# Mutating an antibody Fv against a Micromonospora BON domain-containing protein

The target is a BON domain-containing protein from Micromonospora.

Target sequence, possibly one domain of the protein: MVLPWPFPDDDARPSEPSPTPPGNDDRRIAAEVTQRLNGNRLTRRQRIVVEVQNRVVILGGTVESPDVRLTAGELAWGVHGVADVCNTLRLTNRQRPRR

Starting Fv, numbered sequentially along VH and along VL: VH: QVQLQQSDAELVKPGASVKISCKASGYDFTLHNIHWAKQKPEQGLEWIGYIDLVLDFIKYNEKFKGKATLTADKSSSTAYMQLNSLTSEDSAVYFCKRYPPDHWGQGTTLTVSS VL: DIQMTQSPASLSVSVGETVTITCRASENIDKFLAWYQQKQGKSPQLLVYAANKLADGVPSRFSGSGSGTQYSLKINSLQSEDFGSYYCQHSYSHPLTFGGGTRLEIK

Predicted complex (target, then binder):
Amino acid sequence: MVLPWPFPDDDARPSEPSPTPPGNDDRRIAAEVTQRLNGNRLTRRQRIVVEVQNRVVILGGTVESPDVRLTAGELAWGVHGVADVCNTLRLTNRQRPRR
Amino acid sequence: QVQLQQSDAELVKPGASVKISCKASGYDFTLHNIHWAKQKPEQGLEWIGYIDLVLDFIKYNEKFKGKATLTADKSSSTAYMQLNSLTSEDSAVYFCKRYPPDHWGQGTTLTVSS
Amino acid sequence: DIQMTQSPASLSVSVGETVTITCRASENIDKFLAWYQQKQGKSPQLLVYAANKLADGVPSRFSGSGSGTQYSLKINSLQSEDFGSYYCQHSYSHPLTFGGGTRLEIK
């Protein structure tokens, strides 16, 4: 009998990135992605968290619309050296008109 | 190693429907968007729409609303496009594409013959 | 809808020449612009993204430039394998329209 998730204290999940440590490229990619997100009118007011591991950009948090999610992914992809983008952004449900 | 394998070419009669498949492998299908495009031999590419598998959201080019229906089966990592009420104007090569980042399927040729 | 006007529609050139293809957007697309190469019978392949970033594996003789509404793809020192069709596409807003294409033929 094998339990699928017996190990929560590791900073990794079963989908943990490669053990290769973050290099100068990951730090540069994170800074540039963050700069692009802060400079774009659609994305700069959103609650977007950027992580980069082994040249994979991970986008987390919430955005106002599907179009903003797409734009955030494109901005991350537009950074040189990005190997992949894991775009997990969700829609915020704040401030929806009731009527 | 990312691959999008599209279904085989189709030869169909006017008025029929066809469902083109796009099977994804080599990445987490549920975390990316799938776009579709049409290309006629002497015309350029036209964007049809996309499906966002994180949000379960579909956006169509207005030109293709009513003509195309986009769906996906997350358990089989397969996106689908159904084309209805076919006419000779629908004869084209149809591509699926993961985007962003770009990875294209090989294309599916649809021939609608009278 | 944002219209992409691509020119020229076709071009016949010799190996070793330098080629420039242009796309004009009907409104600002803020460098949300990609260039694709398509060989006969194949799917399009990404050459340039974000207006001026070269995709992995693309030879350095290709370059993209532009901002706002005006964009260009330049091919220095044309090689025989560069013939085919070229398309721009914006991703600034929906629909994601393509330029009309440029067929590059070798003399």

Every structure and outcome here is a computer prediction, and none has been measured.

## 1. VH P100G/VL F32I

VH P100, in CDR-H3, rests against the target's L70 and W77, while VL F32, in CDR-L1, covers its T71, E74 and L75. What happens when both rings are removed?

The variant ranks about level with the start, which remains the working design. The glycine only grazes the target's D84 and V85, and the isoleucine keeps contact with E74 alone. Neither ring seems essential, although one mutation could be masking the other.

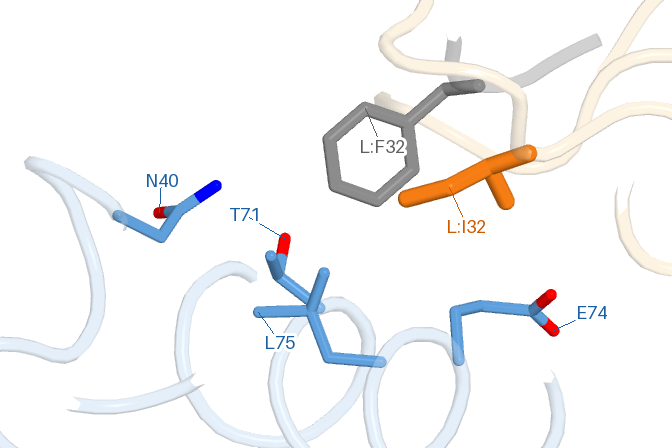
VL F32I near target N40, T71, E74 and L75, with the old side chain gray, the new one orange and the target's residues blue. In every panel, a dashed line is a polar contact in that particular model; the text counts only contacts that most of the models share.

## 2. VH D52L/VL Y49N

VH D52, in CDR-H2, forms a salt bridge with the target's R69, and the framework residue VL Y49 lies against its W77 and G78. How do leucine and asparagine fare in their places?

The predicted loss is large, and no reliable binding pose emerges. Leucine cannot pair with arginine's charge, and asparagine offers tryptophan little nonpolar surface, so either mutation could be responsible. Both are dropped.

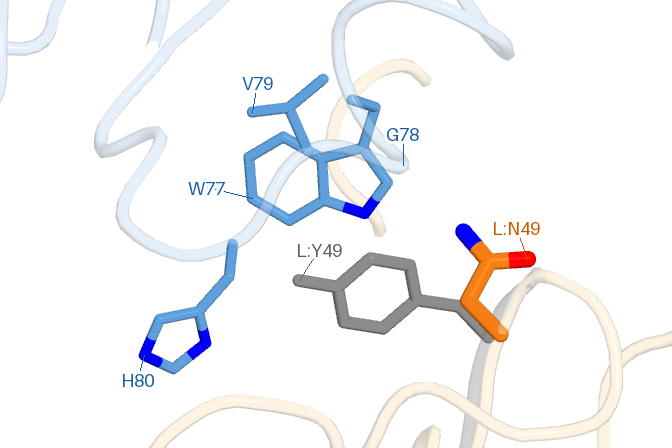
VL Y49N beside target W77, G78, V79 and H80, with the variant laid onto the earlier design's pose.

## 3. VH Y99H/VL Y49W

VH Y99, in CDR-H3, leans on the target's E74 and hydrogen-bonds to it. VL Y49 meets the target's W77 and G78. Can other aromatic rings stand in for these tyrosines?

This variant ranks far lower and is discarded. It has no dependable placement on the target. The shorter histidine may fail to reach E74, or the bulkier tryptophan may crowd the target's helix.

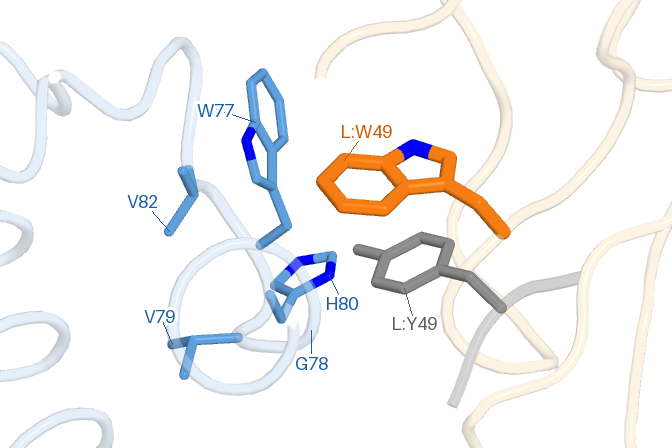
VL Y49W beside target W77, G78, V79, H80 and V82.

## 4. VH R98Y/VL F32L

VH R98, in CDR-H3, only brushes the target's D84, whereas VL F32 spans its T71, E74 and L75. What follows from tyrosine at the first site and leucine at the second?

Computed binding goes down, so the working design stands. The tyrosine finds no lasting contact, the leucine misses the target's L75, and VH Y50 leaves L70. New contacts from VL D30, K53 and S91 to the target's N40, G78 and E74, respectively, do not compensate. The Fv may be settling into a less favorable fit.

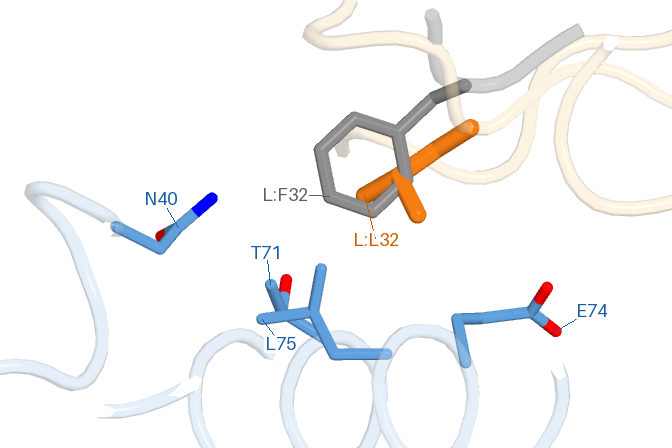
VL F32L with target N40, T71, E74 and L75.

## 5. VH L55I/Y99G

VH L55, in CDR-H2, nestles among the target's P66, R69, R90 and L91, and VH Y99 hydrogen-bonds to its E74. What comes of reshaping one side chain and removing the other?

The variant is expected to be a weaker binder and is set aside. Isoleucine keeps the leucine's partners, but glycine has no stable contact, and VH N33 loses its hydrogen bond to the target's R69. The missing tyrosine is the likelier cause, though it is not tested alone.

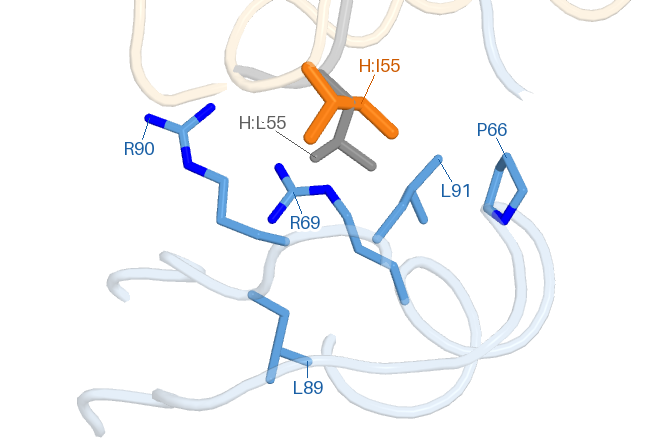
VH L55I among target P66, R69, L89, R90 and L91, with the old binder laid onto the new pose.

## 6. VH N33D/F57D

VH N33, in CDR-H1, hydrogen-bonds to the target's R69, and VH F57, in CDR-H2, sits against its P66. Does this region suit a pair of aspartates?

Computed binding falls sharply, leaving the pose uncertain, and neither mutation is kept. Although the target's R69 is positive, it already pairs with VH D52. Extra acids may repel that aspartate, and replacing the phenylalanine removes a nonpolar cover for the target's proline.

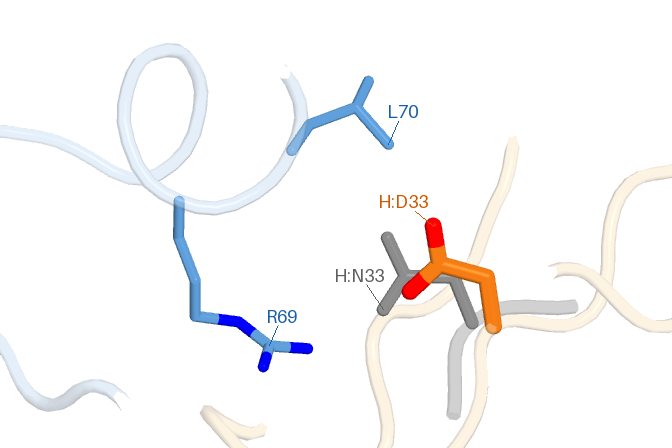
VH N33D near target R69 and L70, with the variant laid onto the earlier design's pose.

## 7. VH R98N

VH R98 makes only glancing contact with the target's D84. What does asparagine do here on its own?

It brings a large predicted loss, with no trustworthy pose, so the arginine stays. So faint a contact does not explain the result. The arginine may support the shape of CDR-H3 or attract the target's aspartate from a distance.

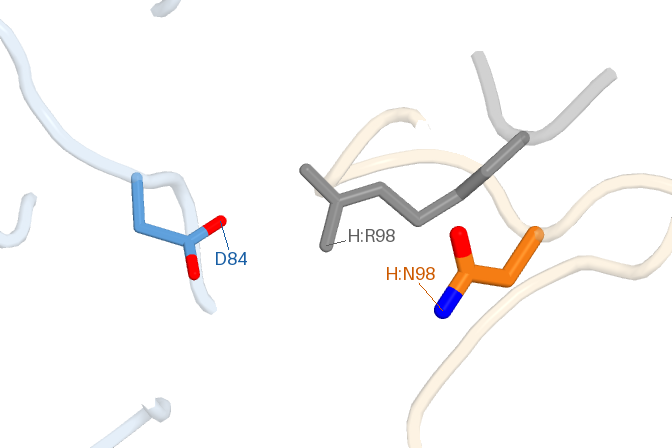
VH R98N near target D84.

## 8. VH R98K/VL F32Y

VH R98 sits at the edge of the target's D84, and VL F32 lies across its T71, E74 and L75. How do two conservative mutations compare?

The variant ranks far below the working design and is dropped, with no convincing complex predicted. Lysine keeps the charge but may lack arginine's hydrogen-bonding geometry, which would fit the losses with tyrosine and asparagine there. The hydroxyl added at VL 32 could also contribute.

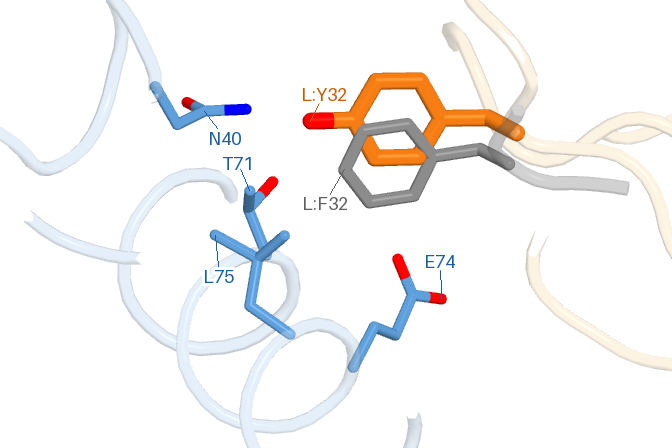
VL F32Y near target N40, T71, E74 and L75, with the variant laid onto the earlier design's pose.

## 9. VH N33Y

VH N33 hydrogen-bonds to the target's R69. What happens when a much larger tyrosine takes its place?

The result is a predicted gain, and this variant becomes the working design. The hydrogen bond to R69 gives way to contact with the target's neighboring L70. Covering an exposed leucine with a ring is probably worth more than the original polar contact, especially with VH D52 available to pair with R69.

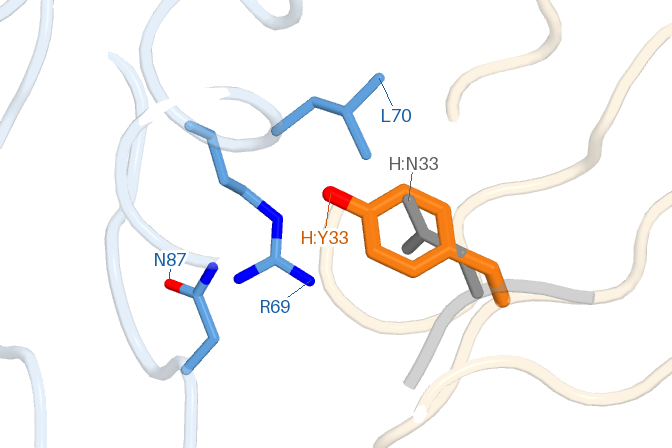
VH N33Y with target R69, L70 and N87.

## 10. VH D56Y/P100I

VH D56, in CDR-H2, has no persistent target contact, and VH P100 now touches only the target's W77. What is the effect of larger, less polar side chains at both?

The variant ranks lower, and the working design is unchanged. The tyrosine still finds no partner, while the isoleucine meets the target's E74 and W77, and VH Y99 adds contact with L70. These added contacts do not explain the loss, which might arise from a change in either loop's shape.

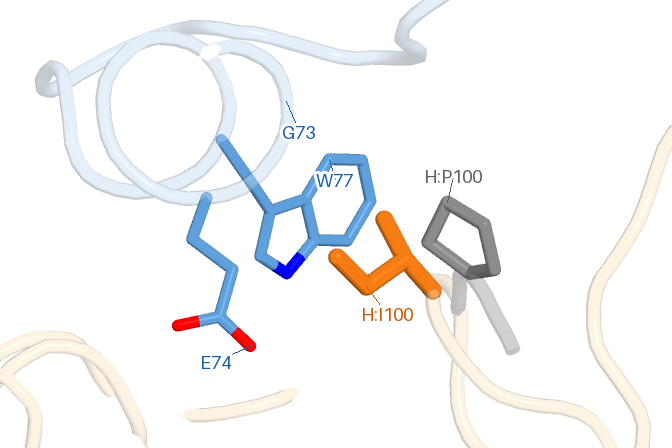
VH P100I beside target G73, E74 and W77.

## 11. VL S91N

VL S91, in CDR-L3, hydrogen-bonds to the target's E74. Does a larger polar side chain make a difference?

Computed binding is essentially unchanged, and serine is retained. Asparagine preserves the hydrogen bond and also presses against E74. Either residue can donate a hydrogen bond to a carboxylate, which may be all this position needs to do.

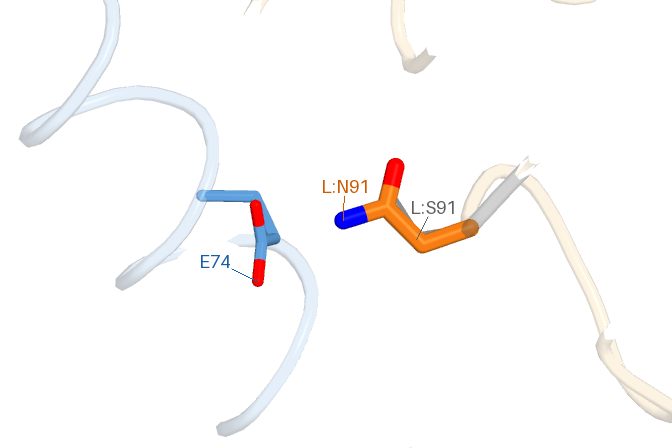
VL S91N with target E74.

## 12. VL K53I

VL K53, in CDR-L2, lies against the target's G78 at the end of a helix. What does exchanging its charge for a branched hydrocarbon do?

Computed binding goes up, and the mutation joins VH N33Y in the working design. Isoleucine keeps the G78 contact and adds the target's H80, in the following loop. A compact nonpolar side chain probably covers this surface better than a flexible lysine, whose charge is costly to bury.

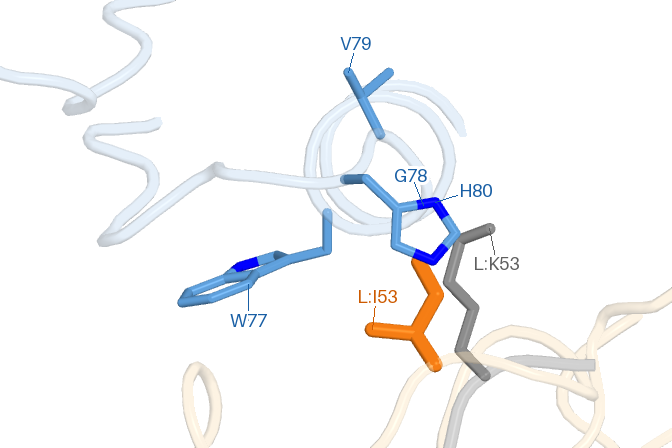
VL K53I beside target W77, G78, V79 and H80.

## 13. VH P100R/VL N52D

VH P100 rests on the target's W77, and VL N52, in CDR-L2, just skims its H80. How does the design respond to a charge at each site?

This variant is expected to be a stronger binder, and both mutations enter the working design. The arginine keeps the W77 contact, and the aspartate hydrogen-bonds to H80. Arginine can lie favorably along an aromatic ring, and a carboxylate is a good acceptor for histidine. Either or both may account for the gain.

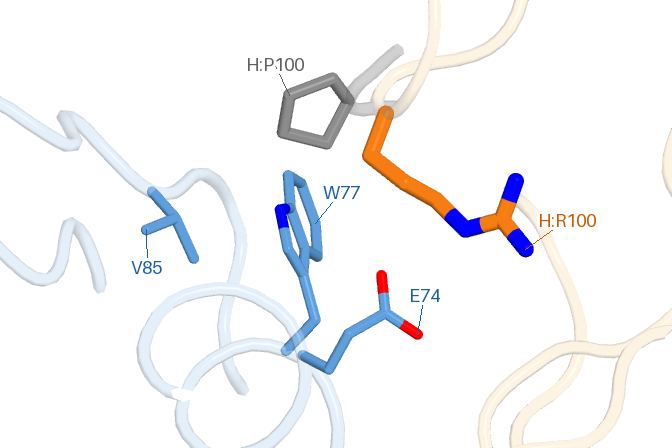
VH P100R with target E74, W77 and V85.

## 14. VL Y49F

In the working design, VL Y49 sits against the target's W77. Does its hydroxyl matter?

The ranking holds steady, so tyrosine stays. Phenylalanine makes the same contact, suggesting that the ring does the work. A preference for this ring size would also fit the asparagine and tryptophan results, though those variants each carried a second mutation.

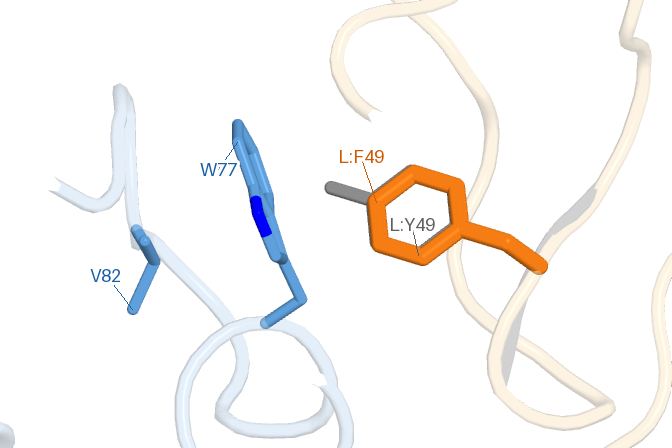
VL Y49F near target W77 and V82.

## 15. VH K59R/Y99D

VH K59, in CDR-H2, scarcely reaches the target's D67, while VH Y99 both touches and hydrogen-bonds to its E74. What do arginine and aspartate bring?

Together they give a predicted loss and are not carried forward. VH R59 forms a salt bridge with the target's D67, and VH R100 forms one with E74, but VH D99 has no settled contact. Losing the tyrosine and placing an acid near E74 probably outweigh the new bridges. Every variant lacking VH Y99 ranks lower, though each includes another mutation.

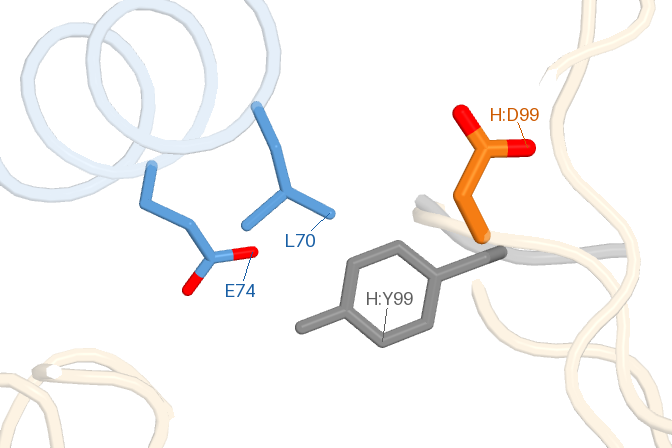
VH Y99D near target L70 and E74.

## 16. VH P101A

VH P101, in CDR-H3, meets the target's W77. Can alanine fill the same role?

The variant ranks much lower, so proline remains. Alanine loses the W77 contact, and VL D52 loses its hydrogen bond to the target's H80, even as VH R100 and VL S91 gain contacts with E74. Proline likely provides both a surface for the tryptophan and a stiff backbone that positions the loop.

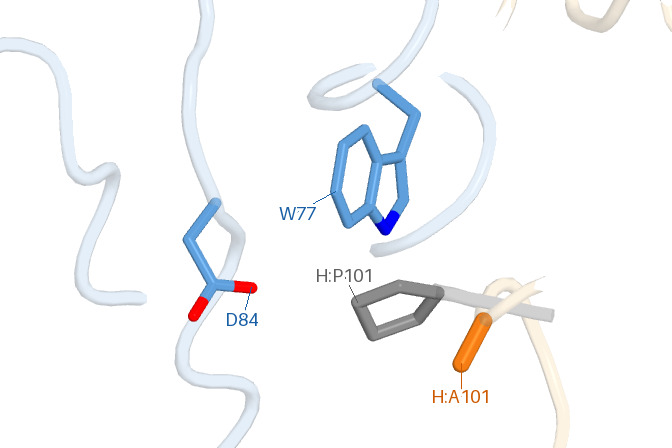
VH P101A near target W77 and D84.

## 17. VH V54E/VL A50T

VH V54, in CDR-H2, lies against the target's R69, and VL A50, in CDR-L2, lightly touches its G78. How do larger, more polar residues fare?

Computed binding drops steeply, and the working design is kept. The glutamate forms a salt bridge with R69 and the threonine sits against G78, but VH L55 loses the target's R90 and VL D52 loses its bond to H80. The added bulk may displace neighboring contacts, or the glutamate may compete with VH D52.

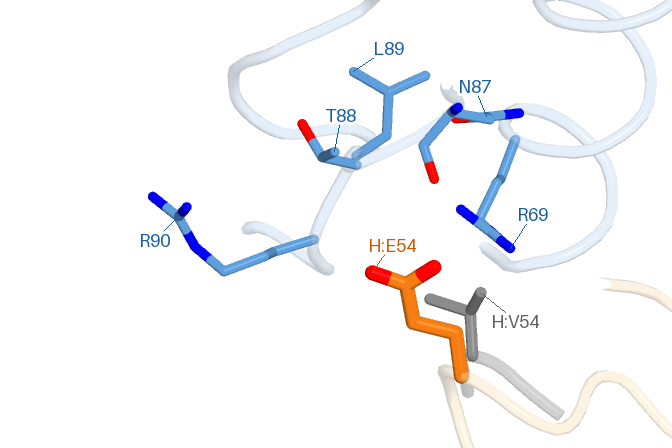
VH V54E with target R69, N87, T88, L89 and R90.

## What the predictions favor

The best design carries VH N33Y/P100R and VL N52D/K53I. It ranks far higher than the start, and its interface is predicted with confidence.

Final sequence: VH: QVQLQQSDAELVKPGASVKISCKASGYDFTLHYIHWAKQKPEQGLEWIGYIDLVLDFIKYNEKFKGKATLTADKSSSTAYMQLNSLTSEDSAVYFCKRYRPDHWGQGTTLTVSS VL: DIQMTQSPASLSVSVGETVTITCRASENIDKFLAWYQQKQGKSPQLLVYAADILADGVPSRFSGSGSGTQYSLKINSLQSEDFGSYYCQHSYSHPLTFGGGTRLEIK

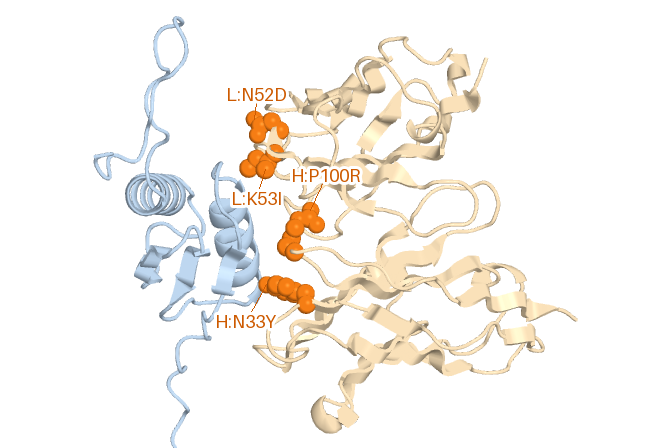
The final complex, with the target pale blue, the binder pale orange and the side chains that differ from the start shown as orange spheres.

The predictions favor a binder that follows the target's helix from P66 to G78. At one end, VH D52 pairs with the target's R69, while nonpolar VH V54, L55 and F57 cover the patch around P66, R69, R90 and L91. The target's L70 suits a ring at VH 33. Its E74 suits hydrogen-bond donors, namely tyrosine at VH 99 and serine or asparagine at VL 91, with VL F32 alongside.

At the other end, the target's W77 is best served by proline at VH 101 and tyrosine or phenylalanine at VL 49. Its G78 and H80 favor a nonpolar side chain at VL 53. Arginine at VH 100 and aspartate at VL 52 are favored as a pair.

The predictions argue against replacing VH R98, Y99 or P101, even though R98 hardly contacts the target. They also discourage extra acids around the target's R69, although that evidence comes from paired mutations. A new salt bridge is a poor guide when it comes at the expense of established contacts.